Q: The target is a pyridoxamine 5'-phosphate oxidase from an unclassified Frigoribacterium.

Target sequence: MTRDDCWRQLRRGHFGRLAMGRGPSIEIFPINYTADGQTIFLRTSVGTKTALVGASPWVGFEIDGVDDGWTWSVVVKGPLRRLVTSADLEVASELDLRSAAPGTKDQLMSIDAVSVTGRRFRSLL

Starting minibinder: NNMKARIRKKKVKNKLGEPAIFLEVSIKKNGEWYNFFFLVKYKDIKSKKKQEEIIEKILKRIRRRIGAEDFDEEDEKEVRKLVKEVFDYVLQ

A model of the two together, with the target as the first chain:
């Protein structure tokens, strides 16, 4: 898949999986998102403590689907950060974002897409 | 009438340094949550005319995203009420 193919799928979708480190383990969370530019926007309470202490942990974000007998997947990797600046809030004010259920402790977060890789193969089903 | 709505607000400054409110409007309809974000200047909230214009922009954006058939007049009335309550609180 080309970079443009990856971003086309990212912009079309609204659900994926966030992967991040937690001590010696890796956690994976189902999560709603929206894509704009080269950035993935999320709303979650997950990872906010790590991001709040000034770290921008490197995370993975994955989406997948099936189109016309083709299975595809897209993986984004990059730093996760909390949206707090005036500029961040200006960008966020132009977005809409689906979610499963809003928590009162959820925060707006972004992933800068430093690495975007896509795979596509013929479905045998 | 199967809509649920909630609003979170945060006092912030916009890009020009003006006092503003960052609004998160969350709507549940047909089993899904939709979250909308707005950055509204304090000075505009103080004007009744501009306040109504902001409310209409909020409702229009929600209607466009959810669809007019799924976000009816009763839903709009409820969201309008909640937004007005937030604006009244902010002006205290």
């Amino acid at each position: 898949m080309t970079r443009d193919d990856c971003w086309r799928q990212l912009r079309r979708g609204h659900f994926g999986r966030l992967a991040m480190g937690r001590g010696p383990s890796i956690e994976i969370f189902p999560i709603n998102y929206t894509a704009d530019g080269q950035t993935i926007f999320l709303r979650t309470s997950v990872g906010t403590k790590t991001a709040l202490v000034g770290a921008s942990p490197w995370v993975g974000f994955e989406i997948d689907g099936v189109d016309d007998g083709w299975t595809w997947s897209v993986v984004v990797k990059g730093p996760l950060r909390r949206l707090v600046t005036s500029a961040d809030l200006e960008v966020a004010s132009e977005l809409d974002l689906r979610s499963a259920a809003p928590g009162t402790k959820d925060q707006l977060m972004s992933i800068d897409a430093v690495s975007v890789t896509g795979r596509r193969f013929r479905s045998l089903l | 009438n199967n809509m649920k709505a909630r609003i979170r607000k945060k006092k912030v400054k916009n890009k020009l340094g003006e006092p503003a409110i960052f609004l998160e409007v969350s709507i549940k309809k047909n089993g899904e949550w939709y979250n909308f974000f707005f950055l509204v200047k304090y000075k505009d909230i103080k004007s009744k005319k501009k306040q109504e214009e902001i409310i209409e922009k909020i409702l229009k954006r929600i209607r466009r995203r959810i669809g007019a058939e799924d976000f009816d007049e009763e839903d709009e009335k409820e969201v309008r009420k909640l937004v007005k309550e937030v604006f009244d609180y902010v002006l205290q």

A: The structures and binding effects discussed here all come from computation, not measurement.

Q: What happens when the binder's phenylalanine 38 goes to leucine and arginine 65 to glutamine?

A: The pair is predicted to be neutral, so the starting design remains the reference for comparison. Either side chain at position 38, in the third strand, only grazes the target's Ser93. Arg65, in the second helix, forms a salt bridge with the target's Asp96 but lies near its like-charged Arg98. Glutamine hydrogen-bonds to Asp96 instead, so losing an attraction and a repulsion may roughly balance out.

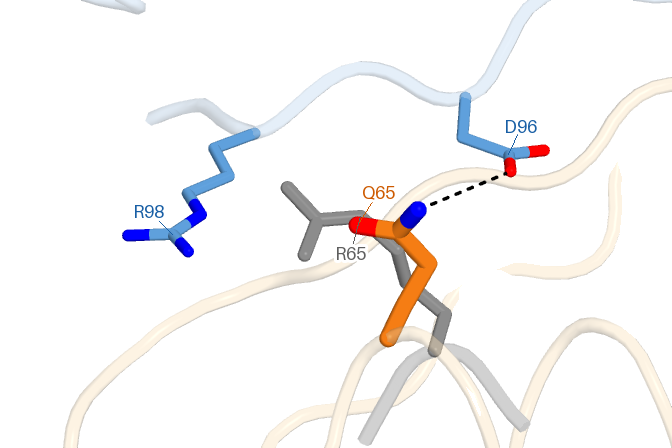
Arginine 65 to glutamine beside Asp96 and Arg98, with the old side chain gray, the new one orange and target residues blue. In every panel, a dashed line is a polar contact in that particular model; the text follows the consensus of the predictions, so the two can differ.

Q: And lysine 13 to phenylalanine, in the first strand?

A: This edit is computed to be neutral and is not kept. Position 13 hydrogen-bonds to the target's Ser86 through its backbone, which phenylalanine does just as lysine does.

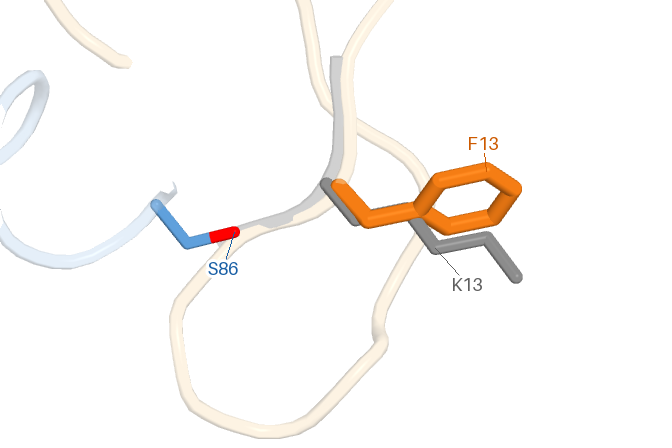
Lysine 13 to phenylalanine, with the target's Ser86.

Q: What about phenylalanine 22 to histidine with arginine 65 to lysine?

A: The variant is predicted to be strongly deleterious and is dropped. In the reference, Phe22 in the second strand rests against the target's Leu89, Ala92 and Leu108. The variant has no reliable bound structure, so its contacts are unknown. A smaller, polar ring plausibly suits that hydrophobic patch poorly, whereas lysine keeps the charge at 65, but the edits are not separated.

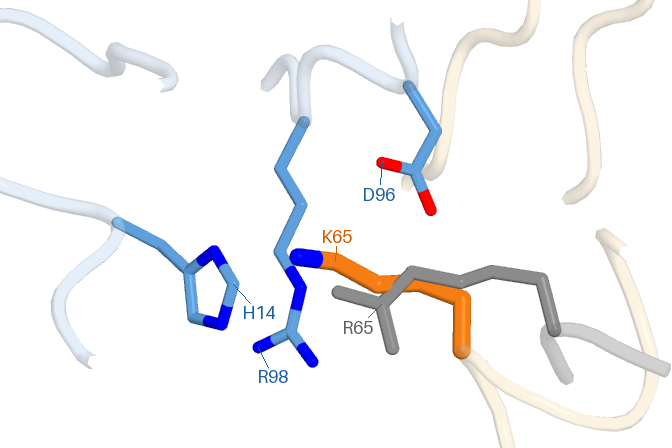
Arginine 65 to lysine, with the target's His14, Asp96 and Arg98.

Q: How does phenylalanine 22 to tryptophan fare with glutamate 24 to aspartate?

A: Together they are computed to be unfavorable, and the reference stands. The model cannot place this binder with confidence. Tryptophan may be too bulky for the spot Phe22 fills, and the shorter aspartate may struggle to reproduce the salt bridge from the binder's Glu24 to the target's Arg43. Either or both could be responsible.

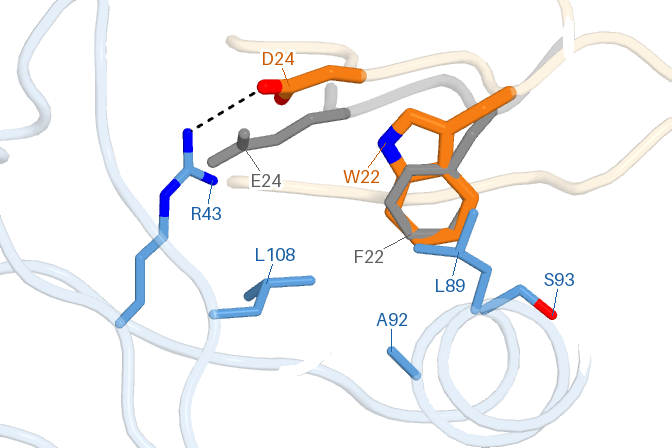
Phenylalanine 22 to tryptophan and glutamate 24 to aspartate, with the target's Arg43, Leu89, Ala92 and Leu108.

Q: What comes of serine 26 to glycine plus leucine 39 to tyrosine?

A: A strongly deleterious effect is predicted, with no dependable binding arrangement, so neither edit is kept. Ser26, in the second strand, merely brushes the target's Arg43 and Pro102, while Leu39, in the third, lies against its Glu90. Glycine could loosen the strand, and tyrosine could crowd the target's helix, but both explanations are inferences.

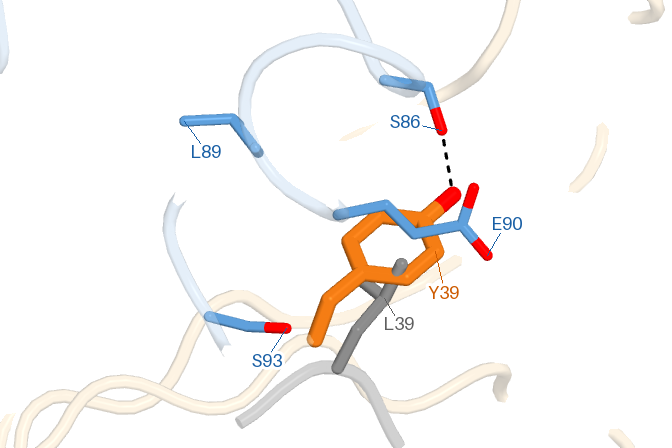
Leucine 39 to tyrosine, with the target's Ser86, Leu89, Glu90 and Ser93.

Q: What does glutamate 32 to aspartate do?

A: It is predicted to be neutral, leaving the reference as it is. Glu32, in the third strand, forms a salt bridge with the target's Arg98, while the shorter aspartate makes no lasting contact. That bridge apparently contributes little, as is common for charge pairs exposed to water.

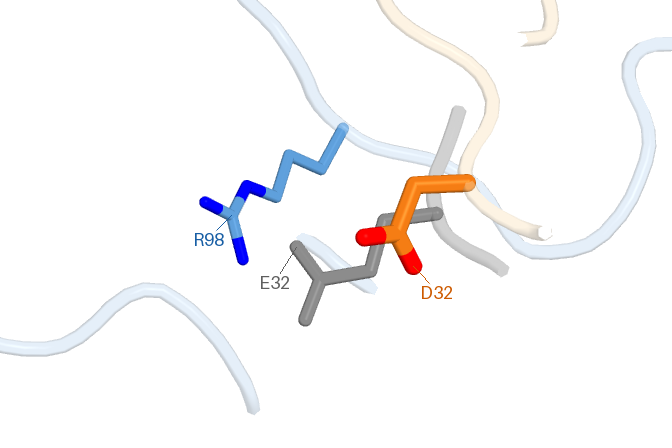
Glutamate 32 to aspartate, with the target's Arg98.

Q: And phenylalanine 22 to serine?

A: The edit is computed to be strongly unfavorable and is discarded. No credible complex emerges, and with only one edit, the loss traces to position 22. A small, polar serine presumably cannot cover the target's Leu89, Ala92 and Leu108 as the phenyl ring does.

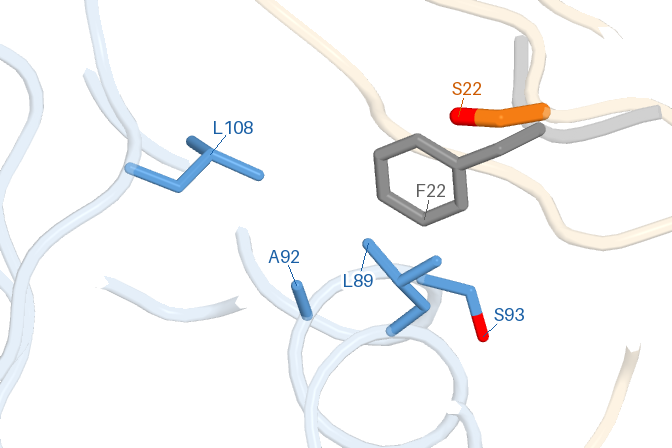
Phenylalanine 22 to serine, with the target's Leu89, Ala92, Ser93 and Leu108.

Q: How about lysine 13 to tyrosine?

A: Predicted binding is essentially unchanged, and the reference keeps its lysine. The backbone hydrogen bond to the target's Ser86 persists, as it does with phenylalanine, suggesting that this side chain matters little.

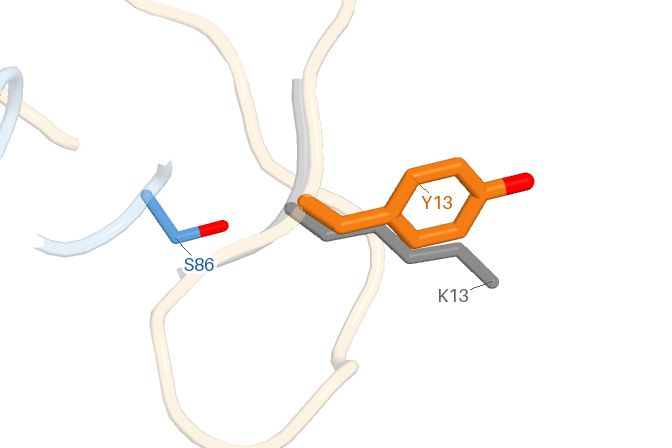
Lysine 13 to tyrosine, with the target's Ser86.

Q: What follows from phenylalanine 37 to isoleucine with leucine 39 to tyrosine?

A: This combination is predicted to be strongly deleterious and is set aside. The binder's Phe37, in the third strand, sits against the target's Leu97 and Leu108, and isoleucine may lack the reach to replace it, though the variant's placement is too uncertain to tell. Tyr39 is shared with an earlier variant that also fares badly, which makes it suspect, but it never appears alone.

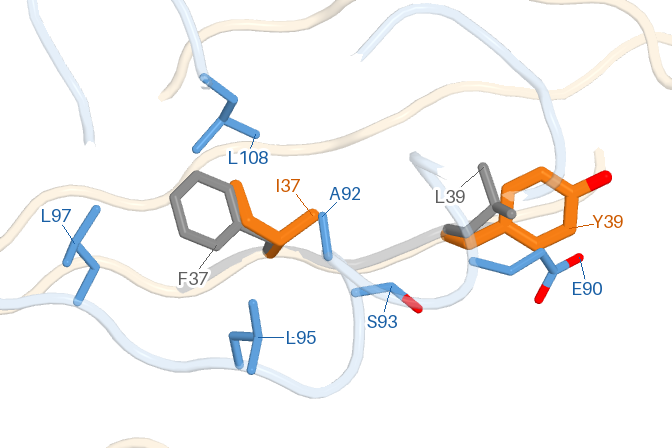
Phenylalanine 37 to isoleucine and leucine 39 to tyrosine, laid onto the reference's pose, with the target's Glu90, Leu97 and Leu108.

Q: And phenylalanine 37 to tryptophan?

A: Tryptophan is predicted to be beneficial, and this variant becomes the reference. It keeps the contacts with the target's Leu97 and Leu108 and extends to Arg43 and Asp96. The larger ring system probably buries more surface here. Its neighbors adjust too: the binder's Arg61 now rests against the target's Glu94, while the binder's Phe22 loses contact with Leu108 and its Asn35 loses a hydrogen bond to Arg43.

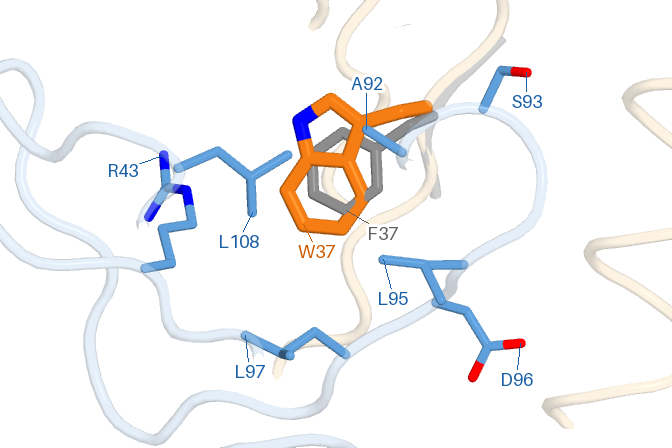
Phenylalanine 37 to tryptophan, with the target's Arg43, Asp96, Leu97 and Leu108.

Q: What about lysine 13 to isoleucine with tryptophan 37 to glutamine?

A: These edits are computed to be strongly unfavorable, so the Trp37 design stays. Ile13 keeps the backbone bond to the target's Ser86. Gln37, however, only skims the target's Ala92, Ser93, Leu95 and Leu97, giving up tryptophan's close packing. The backbone pairing between the binder's Trp33 and the target's Ser99 also disappears. Since position 13 tolerates other replacements, losing the aromatic ring is the likelier cause.

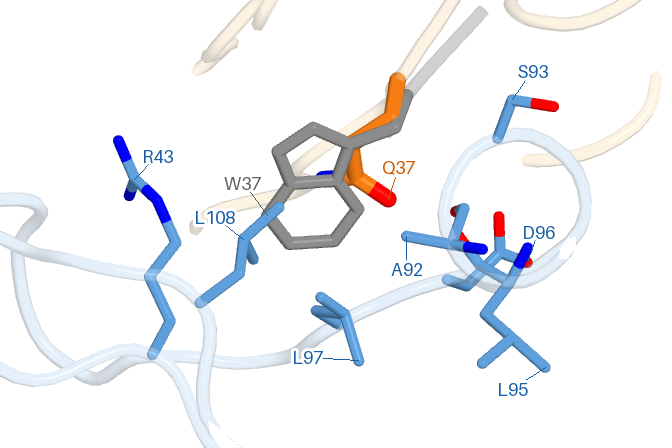
Tryptophan 37 to glutamine, with the target's Ala92, Ser93, Leu95, Leu97 and Leu108.

Q: How do asparagine 35 to isoleucine and lysine 49 to glutamate fare?

A: The pair is computed to be favorable, and both edits join Trp37 in the new reference. In the third strand, Asn35 hydrogen-bonds to the target's Ser99 and the backbone of its Leu97. Isoleucine keeps the backbone-to-backbone bond with Leu97 and trades the side-chain bonds for packing against Arg43, Leu97 and Pro102. The binder's Phe22 regains the target's Leu108, though Trp37 leaves Arg43.

Position 49, in the second helix, has no stable target contact with either residue. Nonpolar packing at 35, which also suits a strand-favoring residue like isoleucine, is thus the more plausible explanation, but an effect of the charge reversal cannot be excluded.

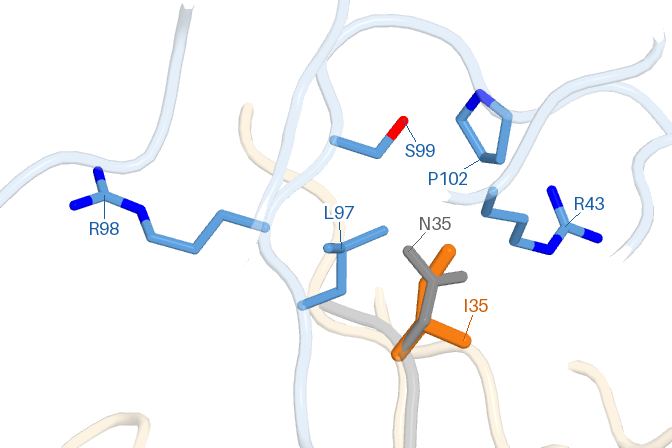
Asparagine 35 to isoleucine, with the target's Arg43, Leu97, Ser99 and Pro102.

Q: What does leucine 16 to lysine do?

A: The prediction is neutral, and the edit is not carried forward. Neither residue at this loop position engages the target consistently. The binder's neighboring Lys15 gains a backbone hydrogen bond to the target's Glu90, without an evident benefit.

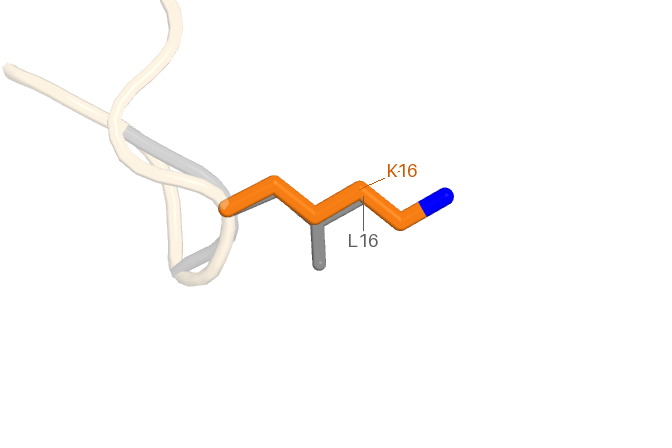
Leucine 16 to lysine, with no target residue near enough to draw.

Q: And glutamate 24 to arginine with phenylalanine 36 to serine?

A: The result is predicted to be strongly deleterious, so the reference holds. Arg24 hydrogen-bonds to the backbone of the target's Gly103, but the salt bridge and packing with its Arg43 are gone. In the third strand, Ser36 offers the target's Asp96 a hydrogen bond in place of phenylalanine's packing. The binder's Arg8 also loses its bond to the backbone of the target's Asp106. The new polar contacts seem a poor exchange, although the blame cannot be divided between the edits.

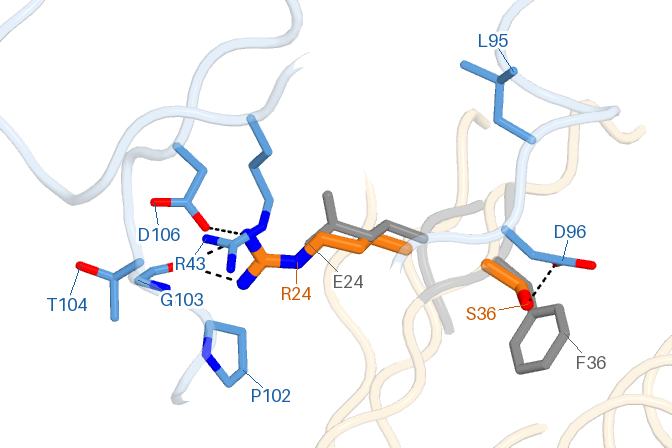
Glutamate 24 to arginine and phenylalanine 36 to serine, with the target's Arg43, Asp96 and Gly103.

Q: What about tyrosine 42 to lysine with isoleucine 62 to valine?

A: The two are computed to be neutral and are not adopted. They sit in the binder's first and second helices, respectively, with no persistent target contact before or after. The binder's Ile35 loses its packing against the target's Pro102, at no apparent cost.

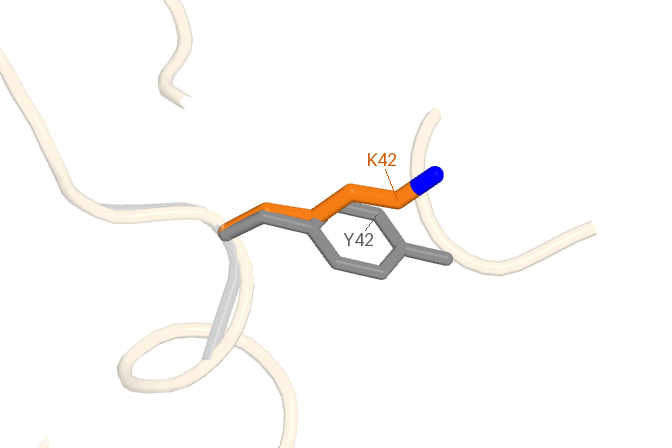
Tyrosine 42 to lysine, with no target residue within drawing range.

Q: And tyrosine 42 to lysine by itself?

A: This too is predicted to be neutral, and the reference is unchanged. Neither side chain makes steady contact with the target. The result suggests that the valine edit has little effect either.

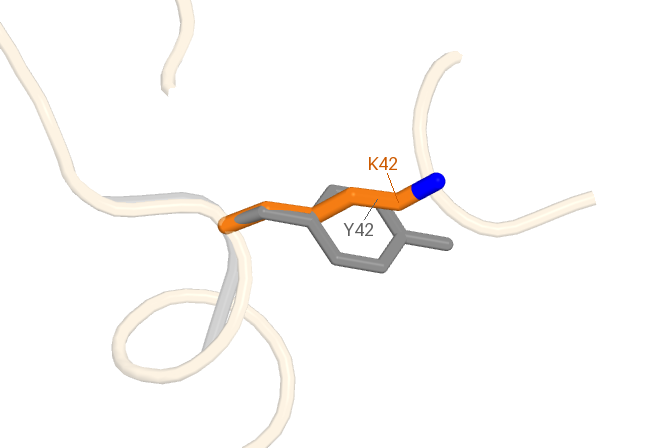
Tyrosine 42 to lysine, with no target residue close enough to show.

Q: Which design comes out best overall?

A: It is the one carrying phenylalanine 37 to tryptophan, asparagine 35 to isoleucine and lysine 49 to glutamate. It is predicted to bind far better than the starting design, with a confidently modelled interface.

Final sequence: NNMKARIRKKKVKNKLGEPAIFLEVSIKKNGEWYIFWFLVKYKDIKSKEKQEEIIEKILKRIRRRIGAEDFDEEDEKEVRKLVKEVFDYVLQ

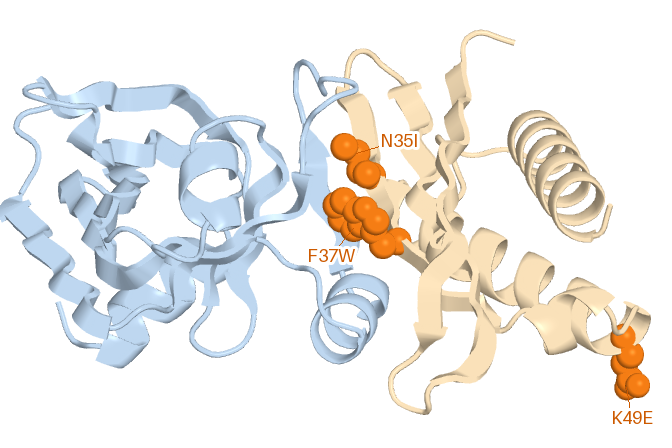
The whole final complex, with the target pale blue, the binder pale orange and side chains that differ from the start as orange spheres.

Q: What does this target want from a binder?

A: The predictions favor a strand that pairs, backbone to backbone, with the target's Leu97 and Ser99 through binder positions 35 and 33, supported by hydrophobic side chains. The clearest preferences are tryptophan at 37, covering the target's Leu95, Asp96, Leu97 and Leu108, and phenylalanine at 22, against its Leu89, Ala92 and Leu108.

On evidence from paired edits, they also favor nonpolar isoleucine at 35, glutamate at 24 facing the target's Arg43, phenylalanine at 36 and leucine at 39. The binder's Arg8 and Arg61 hydrogen-bond to the target's backbone, but their importance is untested. Binder positions 13, 16, 32 and 42 tolerate the replacements tried, as do 38, 62 and 65 within neutral pairs.

The predictions argue most directly against a small, polar residue at 22. Less certainly, they argue against histidine or tryptophan there, smaller side chains at 36 or 37, shortening or reversing the charge of the acid at 24, glycine at 26 and tyrosine at 39.